The target is a Rhizobium/Agrobacterium group protein containing a putative MazG NTP pyrophosphohydrolase catalytic core domain.

Target sequence: MSATFKELSDRIGQVGDLYARVHAIERSADWYLLKLTEELGELTAEHLLITGRAKPNADGSGGTREALENEAADLFGQFVLYLRANEIDIEAAIERKWLRHLDQYVALGTEI

Starting nanobody, numbered sequentially along the chain: QVQLQESGGGLVQAGGSLRLSCAASGSISRFKSLGWYRQAPGKEREFVAAIYKLGLTSYADSVKGRFTISRDNAKNTVYLQMNSLKPEDTAVYYCAVLRSSVGLGDYWGQGTQVTVSS

Predicted structure:
Amino acid sequence: MSATFKELSDRIGQVGDLYARVHAIERSADWYLLKLTEELGELTAEHLLITGRAKPNADGSGGTREALENEAADLFGQFVLYLRANEIDIEAAIERKWLRHLDQYVALGTEI
Amino acid sequence: QVQLQESGGGLVQAGGSLRLSCAASGSISRFKSLGWYRQAPGKEREFVAAIYKLGLTSYADSVKGRFTISRDNAKNTVYLQMNSLKPEDTAVYYCAVLRSSVGLGDYWGQGTQVTVSS
């Protein structure tokens, strides 16, 4: 895990710990998986609002750049908490599954 | 902006029951959590119970098995069923709703007094 990502992950973890303590949350992987499902739905809703492809909310809320960014942050934060709860080394996993393809495309002459 | 109004508080003898209601002036389906908190005289406000969008719930250890949180999205109302009440449950009960995943309440009601006599 890079120093920058590790610092962000630790600070997100601190917020998650405080929230769970105050709210008596059993912090299982299942809990955070369900929160991910919820946050993906929220992000989807804001995306459709800002692009004009969803019915406006009755109270006029949402559909702004800030609302979209906030839902993206919520999804990312909950994903970090899921990774921590499952002890996933995401940098090792992304290196193995994704980043190896950079070399493959460079070898084919594909411009980045 | 949403306004919250609690009702259902009152005086009850130990072992009794009360049901609190929290009516919202707008849709509660968009909030990430809906909860009840309480504050006894001279004490800090403490968490009681929360319900989340996908139906998960959480309860403070002191109320587990005695209190049940629920909601009715069509009526924009959150409920707290309080059974087997104890004098230690005496407090002002506040409803709160939260738009963020990990924050403290964004909108709060005025509170309703619950008094449990021994």

All structures and outcomes are computed rather than measured, with binding changes reflecting how a model rates each variant's interface.

Would a variant with K53I in CDR2 and G103D in CDR3 bind better or worse than the starting design?

Prediction: Much worse. Binder K53 originally lies against target E38 and forms a salt bridge with E42, while G103 grazes target Y19 and H23. Losing a positive charge and adding a negative one plausibly suits this acidic surface poorly, but the variant cannot be placed reliably enough to show new contacts.

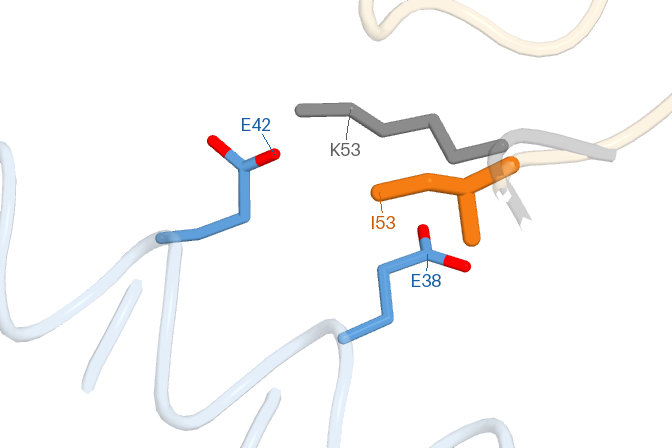
K53I overlaid on the earlier pose near target E38 and E42, with the old side chain gray, the new one orange and target residues blue. The close-ups each come from a single predicted structure, whose polar contacts are dashed; some don't hold up in repeat predictions, and the text doesn't count them.

Were the binder to carry L56M in CDR2, how would it fare against the starting design?

Prediction: Likely better. Methionine keeps leucine's contacts with target W31 and L34 and also reaches K35, suggesting that a longer, flexible side chain fits this patch. Binder Y52 gains a hydrogen bond to target Y19. This becomes the best design so far.

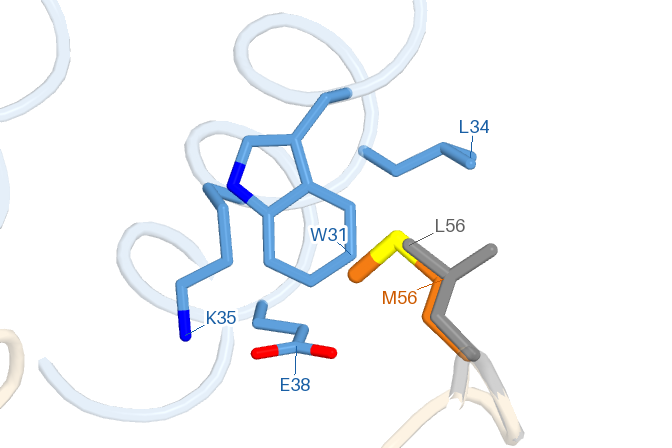
L56M with target W31, L34, K35 and E38.

Does L54R in CDR2 hurt binding relative to the best design so far?

Prediction: Yes, it hurts. Binder L54 rests against target T37 and E38, with a backbone hydrogen bond to E38. Arginine keeps only the E38 contact and forms no salt bridge, so nearby acid alone seems insufficient reason to add positive charge.

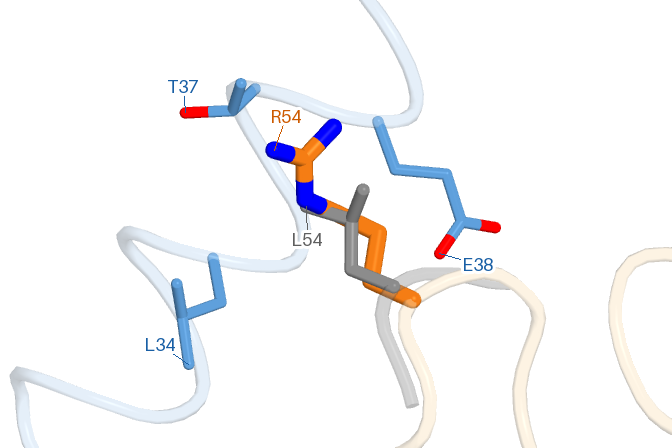
L54R with target L34, T37 and E38.

What verdict would you give L54F, against the best design so far?

Prediction: Neutral; binding is about level. Phenylalanine retains target T37 and E38 and adds L34, perhaps offsetting lost hydrogen bonds, including the backbone bond to E38. The design keeps L54.

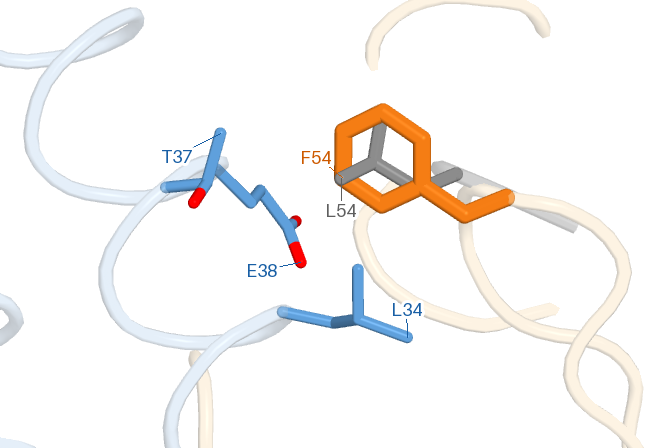
L54F with target L34, T37 and E38.

Can V102E with G105P, both in CDR3, be regarded as an improvement on the best design so far?

Prediction: Yes, the pair is beneficial. Binder V102 touches target V15 and Y19, whereas glutamate touches Y19 and L81 and hydrogen-bonds to Q78. Position 105 makes no lasting contact before or after, though proline may stiffen the loop. The credit cannot be divided, and both mutations join L56M in the best design so far.

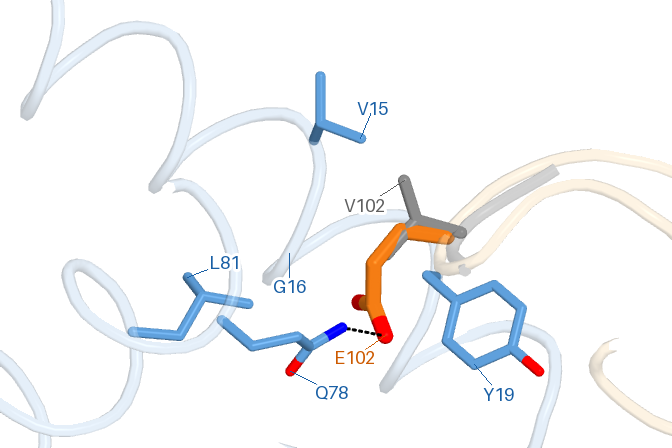
V102E with target V15, Y19, Q78 and L81.

Would the CDR2 variant Y52M bind better or worse than the best design so far?

Prediction: Worse. Methionine preserves the contact with target W31 but cannot make tyrosine's hydrogen bond to target Y19, a likely reason for the decline.

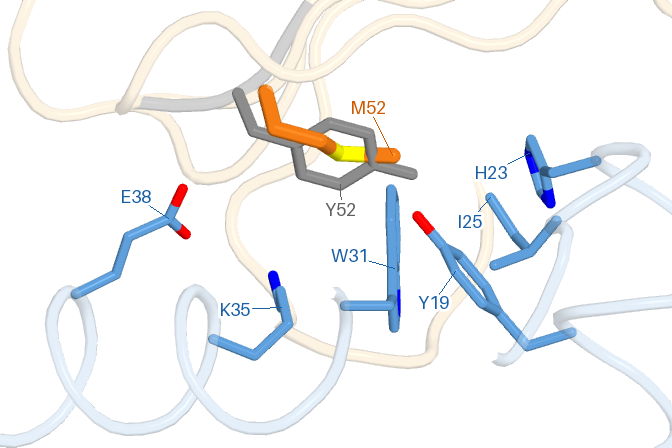
Y52M with target Y19, I25 and W31.

Were the binder to carry R30H in CDR1 and S101H in CDR3, how would it compare with the best design so far?

Prediction: Likely far worse. At binder position 30, a salt bridge with target E46 gives way to hydrogen bonds with E46 and S61. H101 keeps serine's hydrogen bonds to target E39 and Q78 but leaves D74 and touches K35. Lost charge or added bulk could be responsible.

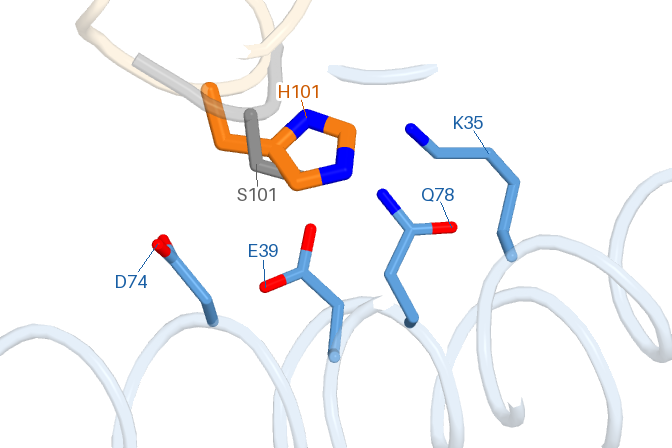
S101H with target K35, E39, D74 and Q78.

Does S27K in CDR1, together with S101N, hurt the best design so far?

Prediction: Yes, binding weakens. Binder S27 touches target D59, but lysine finds no stable partner despite its complementary charge. N101 hydrogen-bonds to target K35 and E39, giving up Q78 and D74. Either mutation could account for the drop.

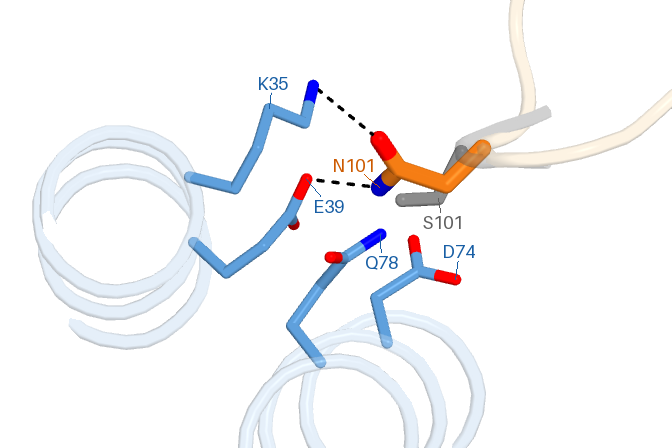
S101N with target K35, E39, D74 and Q78.

What verdict would you give E102T, against the best design so far?

Prediction: Unfavourable; binding goes down. Threonine touches only target V15, losing Y19, L81 and the hydrogen bond to Q78. Binder S101 also loses its bond to Q78. This single mutation suggests that glutamate's reach and polar tip are useful here.

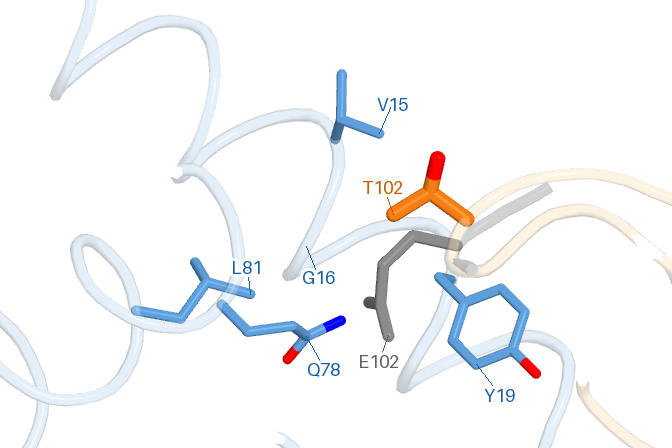
E102T with target V15, Y19, Q78 and L81.

Can M56V with E102F be regarded as beneficial to the best design so far?

Prediction: No, it is strongly detrimental. The shorter V56 keeps target L34 but loses W31 and K35. F102 lies against target V15, Y19 and L81 without bonding to Q78. Both losses are plausible causes.

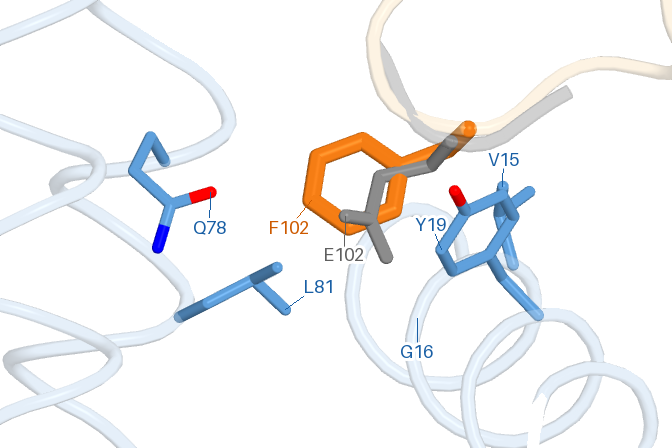
E102F with target V15, Y19, Q78 and L81.

Would the CDR1 variant K32F bind better or worse than the best design so far?

Prediction: Much worse. Binder K32 forms salt bridges with target E39, E71 and D74, and phenylalanine holds no contact in their place. Binder E102 also ends up near the like-charged target D74. The acidic cluster appears to need a positive partner.

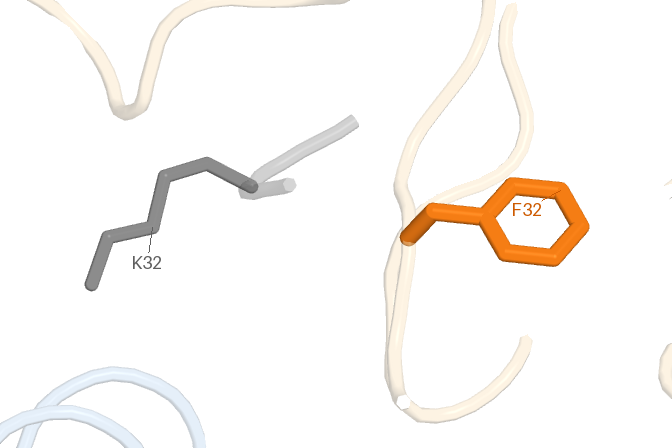
K32F, with the old binder overlaid on the new pose and no target residue close enough to draw.

Were the binder to carry R99I and S101H in CDR3, how would it fare against the best design so far?

Prediction: Likely far worse. Position 99 has no persistent target contact with either side chain. H101 again bonds to target E39 and Q78 but loses D74. Histidine's presence in two poor variants casts suspicion on it, although it is never tested alone.

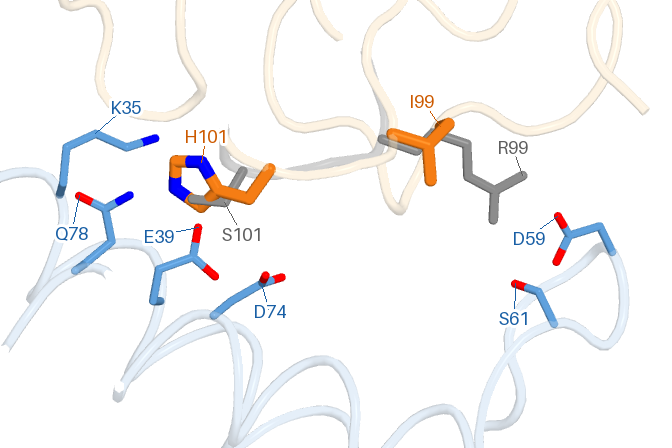
S101H and R99I with target E39, D59, D74 and Q78.

Does R30D with M56F hurt the best design so far?

Prediction: Yes, severely. Aspartate at binder position 30 loses target E46 and S61, and may be repelled by the acidic surface. F56 retains target W31 and L34 but misses K35. The charge reversal is a natural suspect, but the effects are not separated.

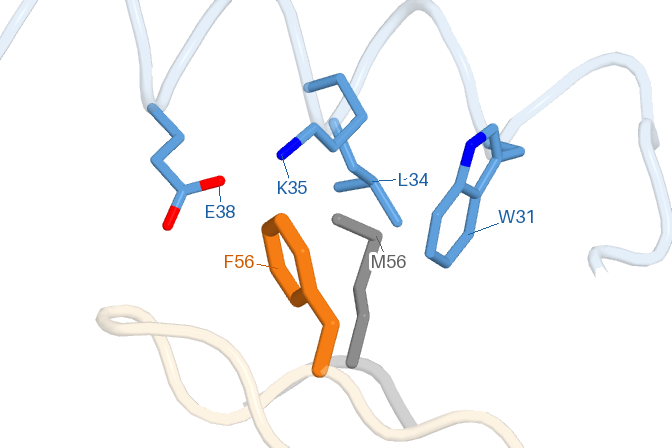
M56F with target W31, L34 and K35.

What verdict would you give L54I with E102I, against the best design so far?

Prediction: Very unfavourable; binding falls sharply. I54 trades target T37 for L34 and loses the backbone bond to E38. I102 touches target V15, G16 and Y19 but gives up L81 and Q78. The missing hydrogen bonds may outweigh the new nonpolar contacts.

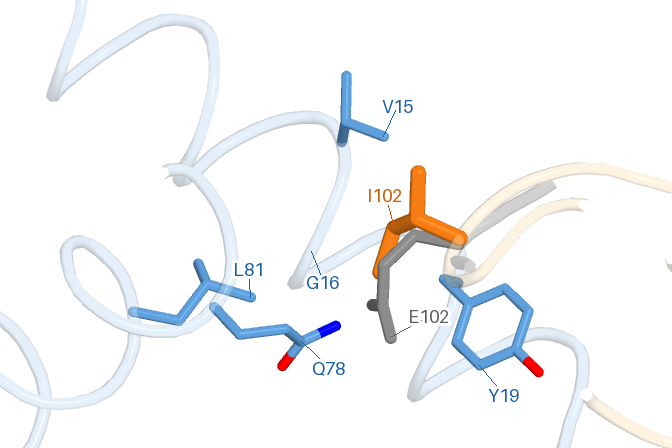
E102I with target V15, G16, Y19 and Q78.

Can R30K with S58V in CDR2 be regarded as beneficial to the best design so far?

Prediction: No, it is highly detrimental. K30 keeps the salt bridge to target E46 and adds others to E42 and E71. V58 touches target I25 and W31 but loses serine's hydrogen bond to the H23 backbone. That loss may matter, and the extra salt bridges do not rescue the pair.

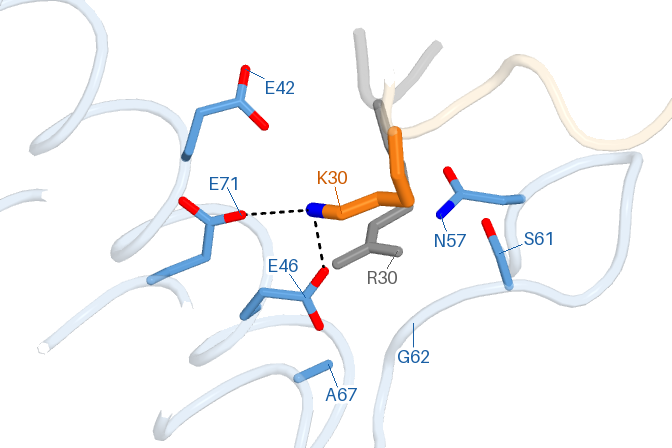
R30K with target E42, E46, S61 and E71.

Would the S27T variant bind better or worse than the best design so far?

Prediction: Neither; about the same. Threonine only brushes target D59, which serine contacts more fully, suggesting that this contact contributes little. The design keeps S27.

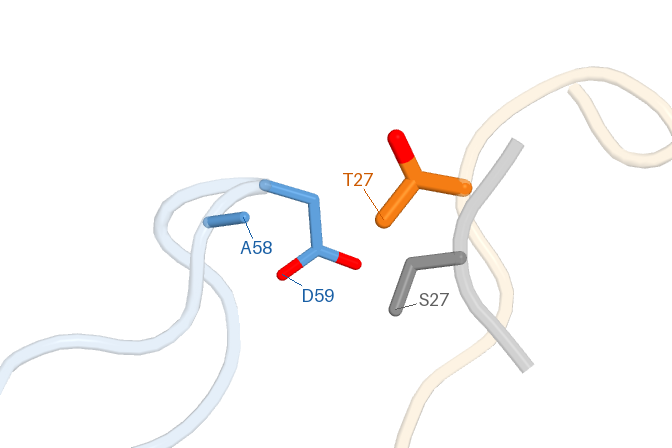
S27T with target A58 and D59.

Were the binder to carry G103Y, how would it compare with the best design so far?

Prediction: Likely far worse. Glycine only skims target Y19 and H23, while tyrosine settles against V22. Binder Y52 and S101 lose their hydrogen bonds to target Y19 and E39, respectively, suggesting that the large ring disturbs the surrounding fit.

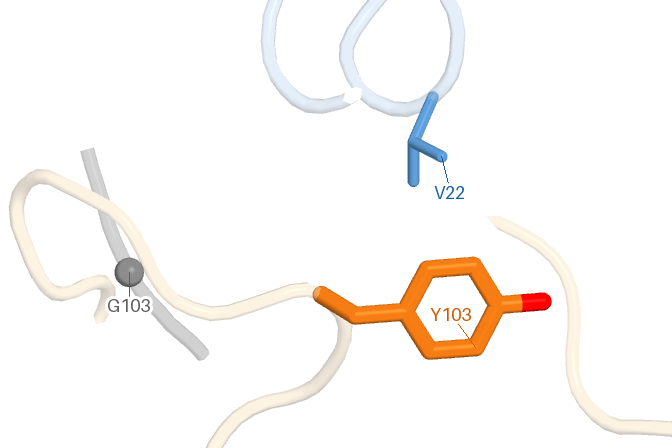
G103Y near target V22, with the old binder overlaid on the new pose.

Does S27K with S101K hurt the best design so far?

Prediction: Yes, badly. K27 again loses target D59. K101 only grazes target V15 and D74, surrendering the hydrogen bonds to E39 and Q78. Since S27K with S101N falls less far, lysine appears to suit position 101 less well than asparagine.

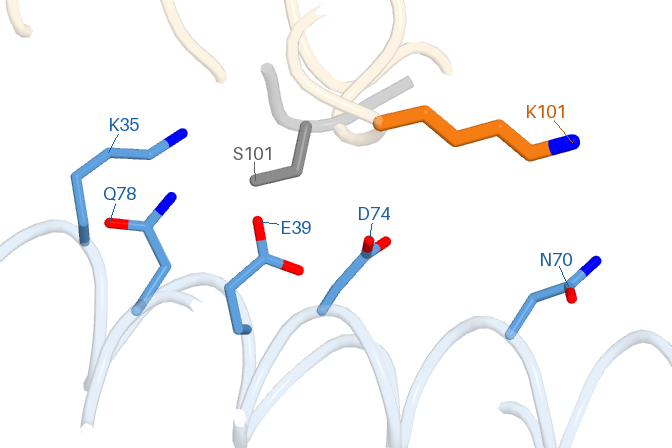
S101K with target E39, D74 and Q78.

What verdict would you give Y52F with L104I in CDR3, against the best design so far?

Prediction: Unfavourable; binding goes down. F52 touches target Y19, I25 and W31 but lacks the hydroxyl that bonds to Y19. Position 104 stays without a regular target contact. The result agrees with Y52M, though L104I may contribute.

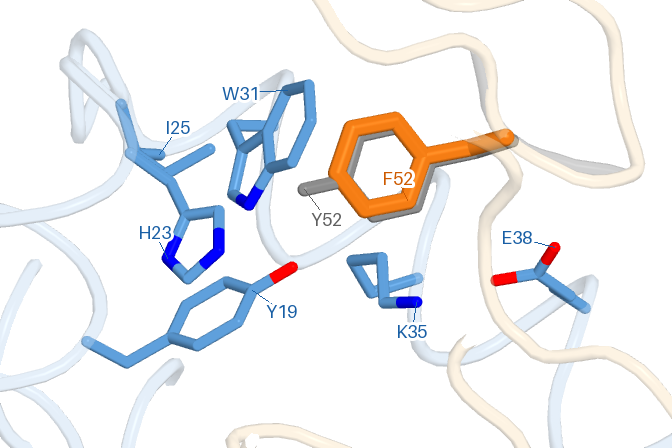
Y52F with target Y19, I25 and W31.

The best design overall carries L56M, V102E and G105P. It is predicted to bind far better than the starting nanobody, with moderate confidence in the modelled interface.

Final sequence: QVQLQESGGGLVQAGGSLRLSCAASGSISRFKSLGWYRQAPGKEREFVAAIYKLGMTSYADSVKGRFTISRDNAKNTVYLQMNSLKPEDTAVYYCAVLRSSEGLPDYWGQGTQVTVSS

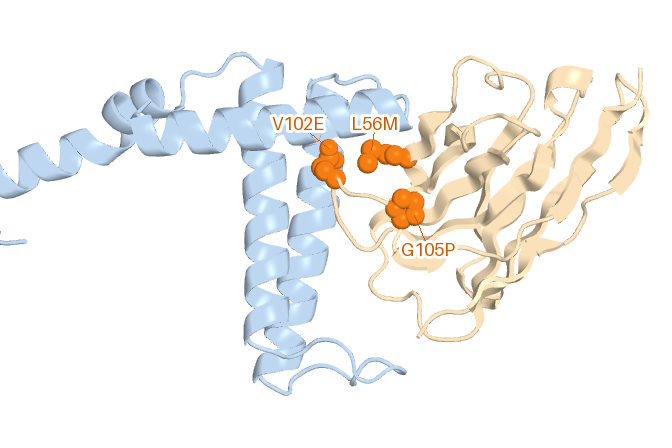
The final complex, with the target pale blue, the binder pale orange and side chains that differ from the start as orange spheres.

The predictions favour well-placed positive charges against this target's acidic helices. The clearest case is binder K32 facing target E39, E71 and D74. Binder R30 and K53, paired with target E46 and E42, also look worth keeping, though they are changed only alongside other mutations.

Beside those charges, the predictions favour flexible methionine at binder position 56 against target W31, L34 and K35, and leucine or phenylalanine at 54. They also favour specific hydrogen bonds: binder Y52 to target Y19, a long, polar E102 to Q78 and, less certainly, the small serines at 58 and 101 to the H23 backbone and to E39 and Q78, respectively. The changes to avoid are removing the charge at 32, enlarging G103, adding lysine or arginine merely because acid is nearby, and trading these hydrogen bonds for hydrophobic contact.